# Designing an antibody Fv against an ISAzo13 family transposase

The target is an ISAzo13 family transposase from Cyanophyceae, possibly a single domain of it: MAKKVPIEVNADLKLLYRQTSEKLRGCDQRQFMAQLVQQWGRGGYTFAEKELGWNRRTIRKGMMGLTHGLSIADGF

The starting Fv, numbered sequentially along each chain, is: VH: EVQLVESGGGLVQPGGSLRLSCATSGYTIGDFSSHWMRQAPGKGLEWVAGISEGGTSTSYADSVKGRFTISVDKSKNTLYLQMNSLRAEDTAVYYCARGPSYDSDDPDDDSMVWGQGTLVTVSS VL: DIQMTQSPSSLSASVGDRVTITCRASQDIQEFLNWYQQKPGKAPKLLIYYAEILESGVPSRFSGSGSGTDYTLTISSLQPEDFATYYCQQFWIVPFTFGAGTKVEIK

Modelled complex:
Amino acid sequence: MAKKVPIEVNADLKLLYRQTSEKLRGCDQRQFMAQLVQQWGRGGYTFAEKELGWNRRTIRKGMMGLTHGLSIADGF
Amino acid sequence: EVQLVESGGGLVQPGGSLRLSCATSGYTIGDFSSHWMRQAPGKGLEWVAGISEGGTSTSYADSVKGRFTISVDKSKNTLYLQMNSLRAEDTAVYYCARGPSYDSDDPDDDSMVWGQGTLVTVSS
Amino acid sequence: DIQMTQSPSSLSASVGDRVTITCRASQDIQEFLNWYQQKPGKAPKLLIYYAEILESGVPSRFSGSGSGTDYTLTISSLQPEDFATYYCQQFWIVPFTFGAGTKVEIK
Repeated sequence: MAKKVPIEVNADLKLLYRQTSEKLRGCDQRQFMAQLVQQWGRGGYTFAEKELGWNRRTIRKGMMGLTHGLSIADGF
Repeated sequence: EVQLVESGGGLVQPGGSLRLSCATSGYTIGDFSSHWMRQAPGKGLEWVAGISEGGTSTSYADSVKGRFTISVDKSKNTLYLQMNSLRAEDTAVYYCARGPSYDSDDPDDDSMVWGQGTLVTVSS
Repeated sequence: DIQMTQSPSSLSASVGDRVTITCRASQDIQEFLNWYQQKPGKAPKLLIYYAEILESGVPSRFSGSGSGTDYTLTISSLQPEDFATYYCQQFWIVPFTFGAGTKVEIK
């Protein structure tokens, strides 16, 4: 059976991520949170909620801001 | 109370033009993304076009790109779909919808809200 | 474009049955998935958004789950009024594509 690959974030990185997010505001804060959760992939939302105390709704707002929900025409 | 009401559907010949309107109330239209969906008779749902929160970006399904234009008049709280070069396969019920806001703190702003639809028939 | 593969295309079930409908996305959609119910002659009704959040006024027998590419709508105890067609829609990347639908018939 394939072993689930856990998100590897040590205590120092957890503290850094929490402190960084607390110094950001508005869309910058939401995008920072969303970019990390997107990078972690499967289980990233749950990890962020349980280990970083982040709100799943806030992360989803950041995800929407990253993609705009509508524009892919640009690509880059 | 959020409400969306489509109008402007009807019978039109192939190659013709039609403008659909979506009158909105209970919210400020520029604070949300807005969308048009359609459903051909006996068929499934299709997303047709969208305009972003703030109106800065538009996107279209490949089947309508170059022929349809989505726009918003913020002063009238109204969404439009300009449909040009209409084809028989554009025959459908057209729905407008308010998408979720990515910048609101209100949980009621997280869901999509649909209108009741307007029928467009493209036939000779 | 993200393809949404919905299954089954139709099913028949008895009142009280547990019904499960699935959607598979051709790529990760980050839980940006809506479920709709549509009755004949009516506009689609949003049941669930963000894969798991129940829309206001929707009975608690409806639930959604999933992540990544695999998503599920469950009706825990089917009722006569649940006769309808159900659609998923990804709301991650334009075009915001729908599944082909699942027609639920009640015996």

All structures and outcomes here are computed predictions, and none has been confirmed by experiment.

## CDR-H3 and neighbouring loops

Q: Heavy-chain I51 grazes target L70, S101 makes a backbone hydrogen bond with target K61, and Y102 packs against target M64 and G65. How does a mutant with I51K, S101A and Y102H compare with the reference, meaning the best design so far?

A: It probably underperforms the reference. The model cannot place it reliably, so no single replacement can be blamed.

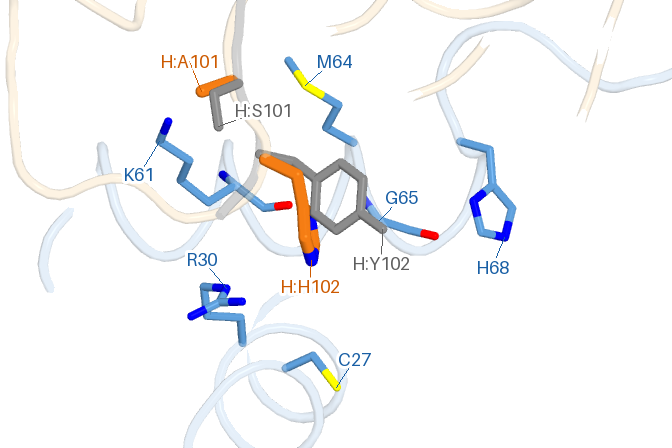
Heavy-chain Y102H and S101A are overlaid on the reference pose near target K61, M64 and G65, with old side chains gray, new ones orange and target residues blue. Each close-up shows one of several predicted models, with close polar atoms joined by dashes; only those that persist from model to model count as bonds in the text.

Q: Heavy-chain D106 has a backbone hydrogen bond with target R57, and light-chain F32 rests on target R60, M63 and M64. Do D106E and F32K improve binding?

A: No, predicted binding is worse, and the pose becomes uncertain. A lysine may be unwelcome beside two methionines and a positive arginine.

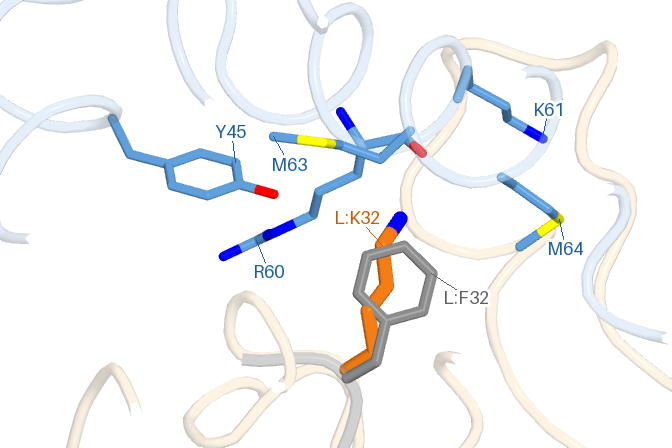
Light-chain F32K is overlaid on the reference pose near target R60, M63 and M64.

Q: Heavy-chain S101 and S104 make backbone hydrogen bonds with target K61, and S104 also with target R57. Light-chain I93 has no lasting contact. Is the binder improved by S101E, S104E and I93M?

A: It appears not; predicted binding worsens, with no dependable pose. Acids might seem suited to these basic partners, but the loop may need small residues here.

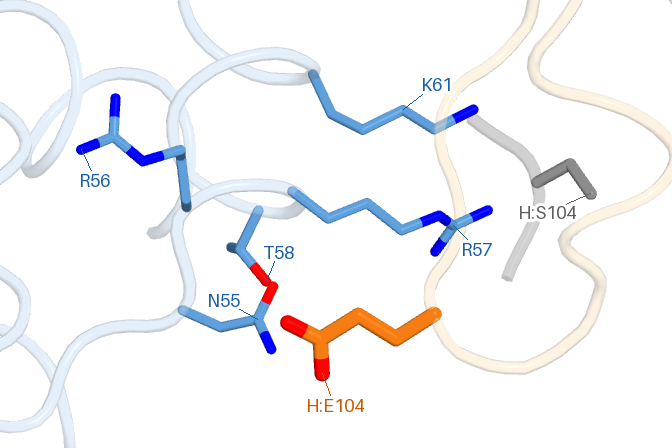
Heavy-chain S104E is overlaid on the reference pose near target R57 and K61.

Q: Heavy-chain D105 and D106 form backbone hydrogen bonds with target R57, which heavy-chain P107 brushes. How does a mutant with D105K, D106Y and P107E fare?

A: It probably matches the reference, which is retained. The pose shifts, K105 and Y106 disengage, and E107 only brushes R57. Salt bridges from heavy-chain D103 to target R30 and D110 to target R57 disappear. The contacts do not explain why these losses are tolerated.

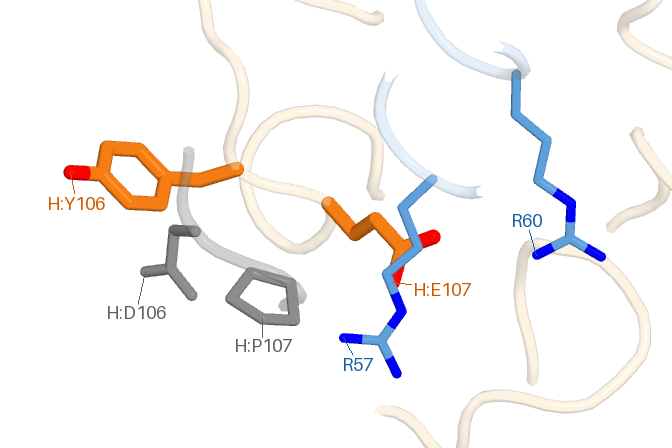
Heavy-chain D106Y and P107E are shown with target R57 and R60.

Q: Heavy-chain S104 has backbone hydrogen bonds with target R57 and K61, and D105 has one with R57. Do S104W and D105V improve binding?

A: No, the prediction is worse, and no clear pose emerges. Both mutants that enlarge S104 fare badly, which hints at limited room, though neither changes it alone.

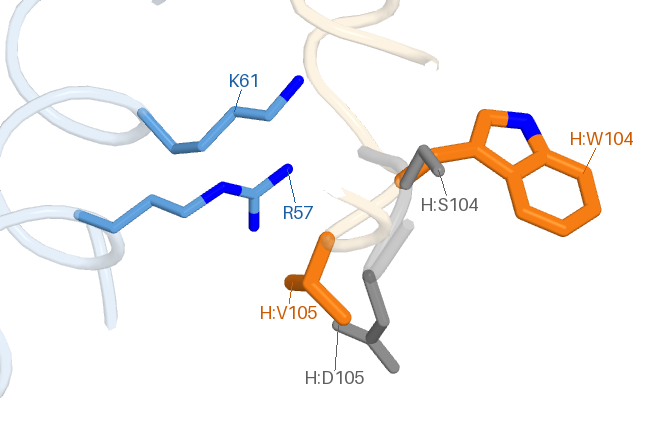
Heavy-chain S104W and D105V are shown with target R57 and K61.

Q: Heavy-chain S52 skims target L70, while D106 has its backbone bond with target R57. Is the binder improved by S52R and D106N?

A: It appears not; modelled binding weakens and the placement is unreliable. A long, charged arginine may be a poor neighbour for leucine.

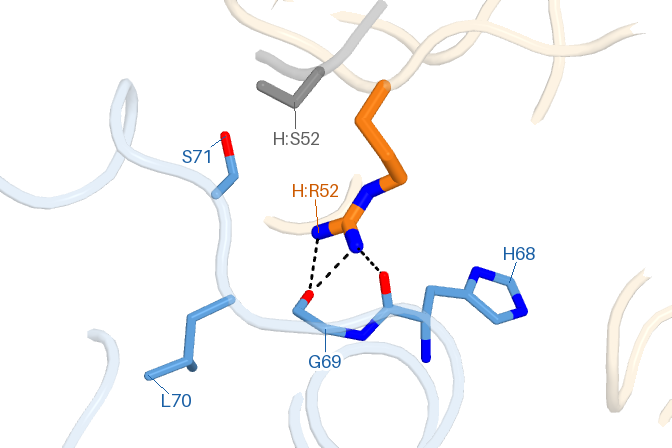
Heavy-chain S52R is shown with target H68, G69, L70 and S71.

## Around target R30, R60 and the methionines

Q: Heavy-chain G50 lies at the edge of target L70, and light-chain Y50 packs against target R60 and M64. How do heavy-chain G50K and light-chain Y50D compare with the reference?

A: The mutant probably matches it and is set aside. In a shifted pose, K50 packs against target H68 and hydrogen-bonds to its backbone, while D50 pairs with R60. Light-chain E31 and E52 lose their salt bridges to target R56 and R60 respectively, so gains and losses may cancel.

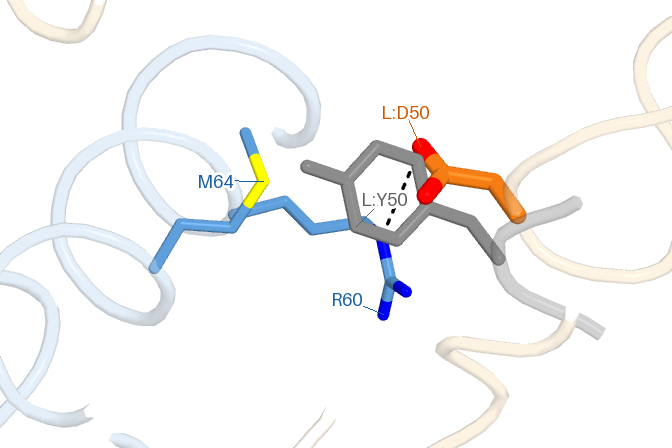
Light-chain Y50D is shown with target R60 and M64.

Q: Heavy-chain D103 forms a salt bridge with target R30, and light-chain I93 has no stable partner. Do D103T and I93V improve binding?

A: No, computed binding is worse, without a trustworthy pose. Threonine cannot make that salt bridge, a plausible but untested cause.

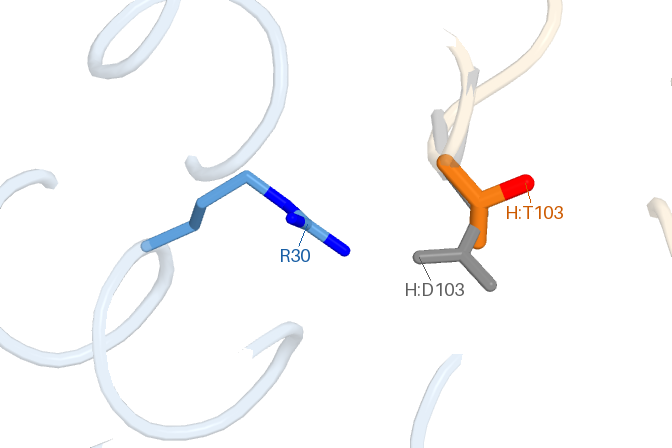
Heavy-chain D103T is shown with target R30.

Q: Heavy-chain D105 has a backbone bond with target R57, and light-chain F32 covers target R60, M63 and M64. Is the binder improved by D105N and F32Y?

A: It appears not; predicted binding worsens, and the docking is uncertain. Tyrosine's hydroxyl may crowd this patch, although the lost aspartate could also matter.

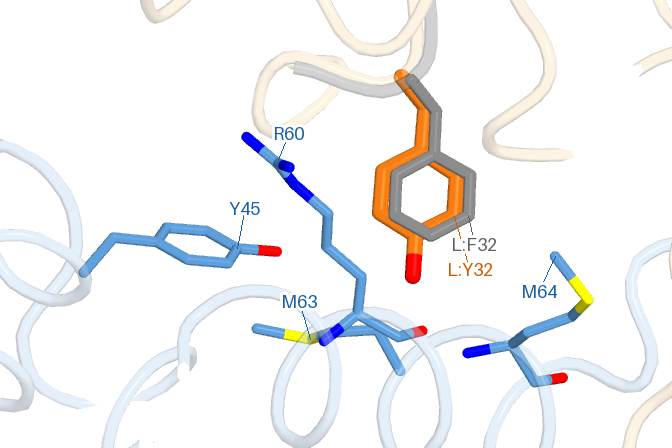
Light-chain F32Y is overlaid on the reference pose near target R60, M63 and M64.

Q: With light-chain F32 lying against target R60, M63 and M64, how does F32L fare on its own?

A: It probably outperforms the reference by a wide margin, and becomes the new reference. Leucine touches the same residues, suggesting that a smaller, nonaromatic hydrophobe fits this helix better. CDR-H3 also adjusts: heavy-chain D105 takes over the target R30 salt bridge from D103, Y102 reaches target H68, and P107 gains a backbone bond with target R57.

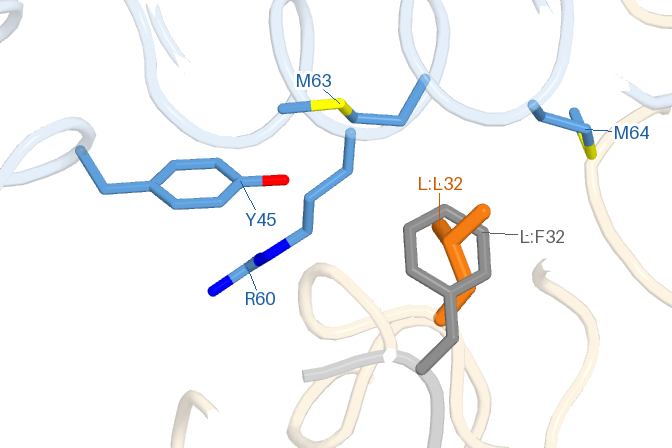
Light-chain F32L is shown with target Y45, R60, M63 and M64.

## Around target H68 and Y45

Q: Heavy-chain P100 packs against target M64. Does P100D improve binding?

A: No, predicted binding is far worse, and the model finds no convincing pose. In this setting, losing proline's rigidity or putting a charge beside methionine may be costly.

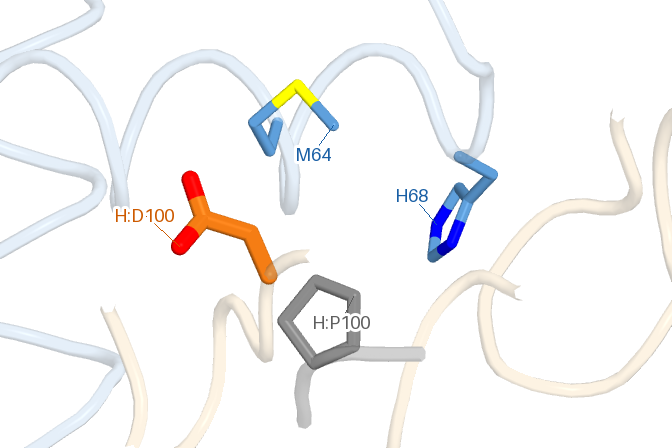
Heavy-chain P100D is shown with target M64 and H68.

Q: Heavy-chain P100 touches target M64. Heavy-chain Y102 packs against target M64, G65 and H68, with a backbone bond to target R30. Light-chain F91 has packing and a backbone bond with H68. Is the binder improved by P100D, Y102K and F91M together?

A: It appears not; predicted binding worsens. D100 keeps M64 and adds packing and a hydrogen bond with H68. K102 keeps the R30 bond and touches target C27 and G65, while M91 holds H68. Heavy-chain S52 and light-chain F96 both leave target L70, which may outweigh the gains.

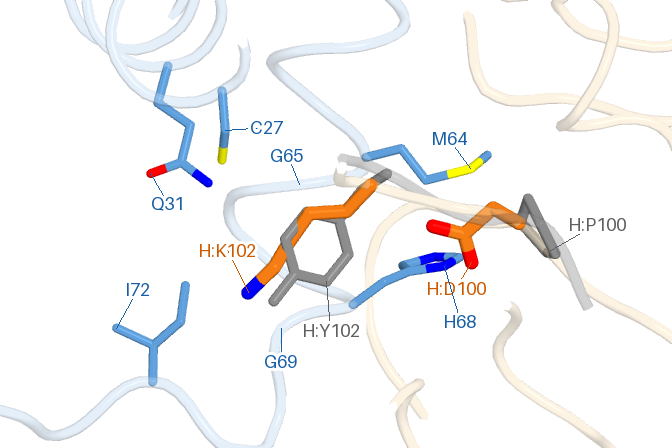
Heavy-chain Y102K and P100D are shown with target C27, M64, G65 and H68.

Q: Light-chain Q30 touches target M63 and has a backbone bond with target Y45. Light-chain E52 packs against target R60 and forms a salt bridge with it. How do Q30Y and E52D compare with the reference?

A: The mutant probably outperforms it, and both replacements are carried forward. Y30 keeps the old contacts and reaches target Q38. The shorter D52 preserves the salt bridge, and light-chain Y50 gains a backbone bond with R60. A closer fit around R60 may help, but neither replacement is tested alone.

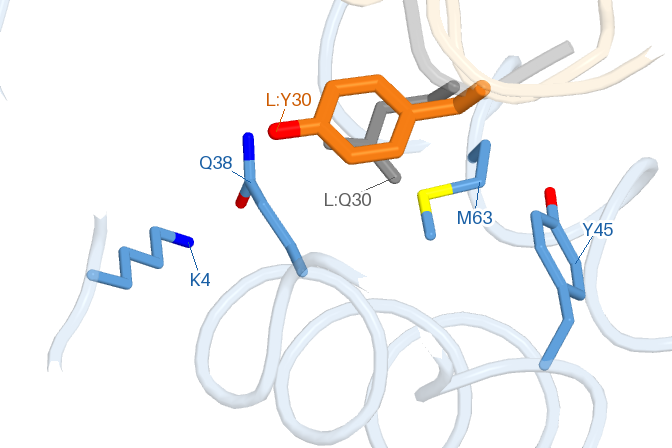
Light-chain Q30Y is shown with target Q38, Y45 and M63.

Q: Heavy-chain S52 now has no persistent target contact. Does S52T improve binding?

A: No, it is predicted to be roughly neutral, and serine stays. Threonine reaches target L70, but the contact apparently adds little.

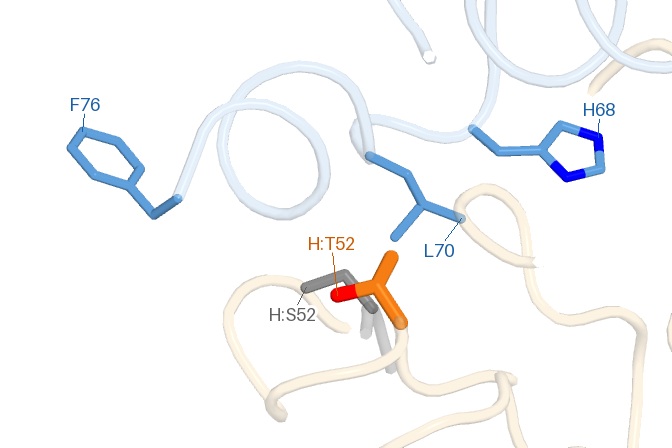
Heavy-chain S52T is shown with target H68, L70 and F76.

Q: In the current reference, heavy-chain P100 touches target M64. Heavy-chain Y102 and light-chain F91 both touch target M64 and H68, with backbone bonds to target R30 and H68 respectively. Is this binder improved by P100D, Y102K and F91M?

A: It appears so; predicted binding improves, and all three join the reference. D100 again touches M64 and hydrogen-bonds to H68, K102 keeps only the R30 bond, and M91 holds H68. Heavy-chain S59 gains packing with target L70, and D110 with M64. This trio did worse before light-chain Q30Y and E52D were present, so its value seems to depend on the surrounding sequence.

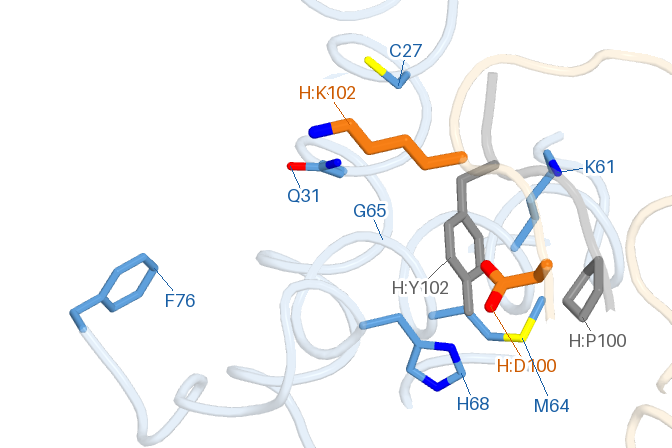
Heavy-chain Y102K and P100D are shown with target K61, M64, G65 and H68.

## The rim of the interface

Q: Heavy-chain P107 has packing and a backbone bond with target R57. Light-chain Y30 contacts target Q38, Y45 and M63, and light-chain I93 touches target T67 and S71. How does a mutant with P107E, Y30Q and I93V fare?

A: It probably matches the reference and is not adopted. E107 adds a salt bridge with R57, while Q30 loses Q38 and V93 loses S71. The changes may offset one another, and tyrosine at light-chain 30 seems dispensable in this combination.

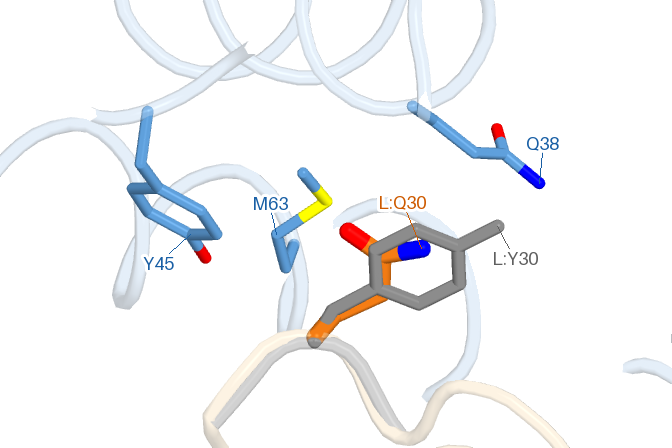
Light-chain Y30Q is shown with target Q38, Y45 and M63.

Q: Heavy-chain G50 grazes target L70, and heavy-chain S59 packs against it. Do G50R and S59G improve binding?

A: No, modelled binding is worse. R50 packs against target H68 and bonds to its backbone, but G59 loses contact. Heavy-chain S52 leaves target G69 and L70, and D100 stops packing against H68. Lysine reached H68 from here earlier, also without a gain, so that contact may not repay what it displaces.

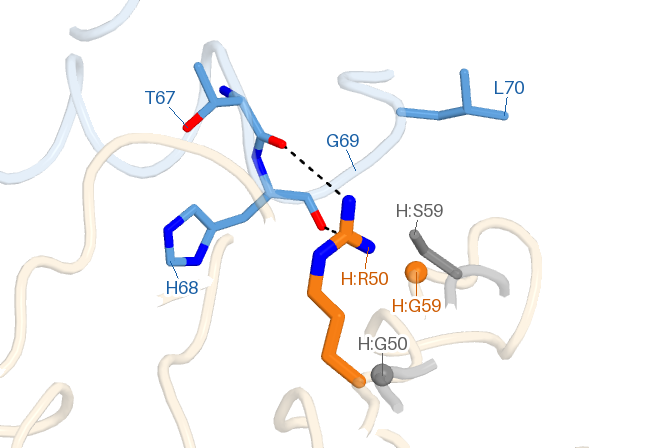
Heavy-chain G50R and S59G are shown with target H68, G69 and L70.

Q: Heavy-chain S52 touches target G69 and L70. Light-chain E31 packs against target Y45 and R60 and forms salt bridges with target R56 and R60. Light-chain L32 sits on target R60, M63 and M64. Is the binder improved by S52T, E31D and L32F?

A: It appears not; predicted binding worsens sharply, leaving no credible pose. S52T was neutral earlier, so suspicion falls on restoring phenylalanine and on shortening an acid that spans two arginines.

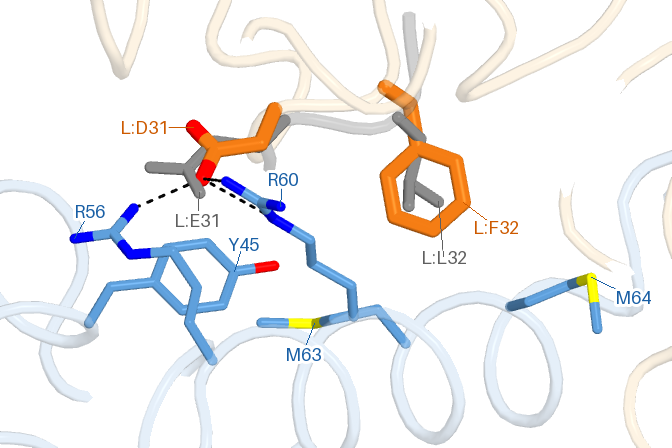
Light-chain E31D and L32F are shown with target Y45, R56, R60, M63 and M64.

## What this target wants

The best design carries heavy-chain P100D and Y102K with light-chain Q30Y, F32L, E52D and F91M. It has a confidently modelled interface and is predicted to bind far better than the start.

Its sequence is: VH: EVQLVESGGGLVQPGGSLRLSCATSGYTIGDFSSHWMRQAPGKGLEWVAGISEGGTSTSYADSVKGRFTISVDKSKNTLYLQMNSLRAEDTAVYYCARGDSKDSDDPDDDSMVWGQGTLVTVSS VL: DIQMTQSPSSLSASVGDRVTITCRASQDIYELLNWYQQKPGKAPKLLIYYADILESGVPSRFSGSGSGTDYTLTISSLQPEDFATYYCQQMWIVPFTFGAGTKVEIK

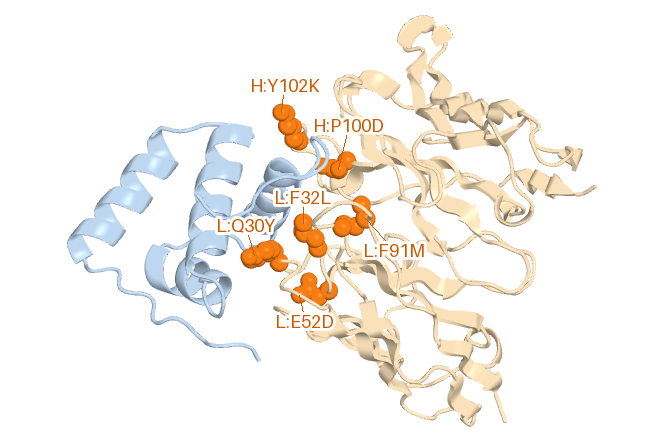
The whole final complex shows the target in pale blue and the binder in pale orange, with side chains that differ from the start as orange spheres.

The predictions favor a compact hydrophobe against target R60, M63 and M64. Leucine at light-chain 32 is the only replacement that gives a gain on its own. Nearby, light-chain Y50 covers target R57, R60, K61 and M64, while light-chain W92 spreads over target M63, L66 and T67.

They also favor acids facing the target's basic residues: light-chain E31 at R56 and R60, light-chain D52 at R60, heavy-chain D105 at R30, and heavy-chain D110 at R57 and K61. Heavy-chain D100 and light-chain M91 engage target H68, but the aspartate is favored only alongside the other retained replacements. Small polar residues at heavy-chain 52 and 59 maintain contact with target L70.

The predictions argue against aromatic residues or lysine at light-chain 32, bulk at heavy-chain 104, and arginine at heavy-chain 50 or 52, although most of that evidence comes from combined replacements. An added salt bridge or hydrogen bond is no guarantee of a predicted gain, so each replacement is best judged in the sequence that will carry it.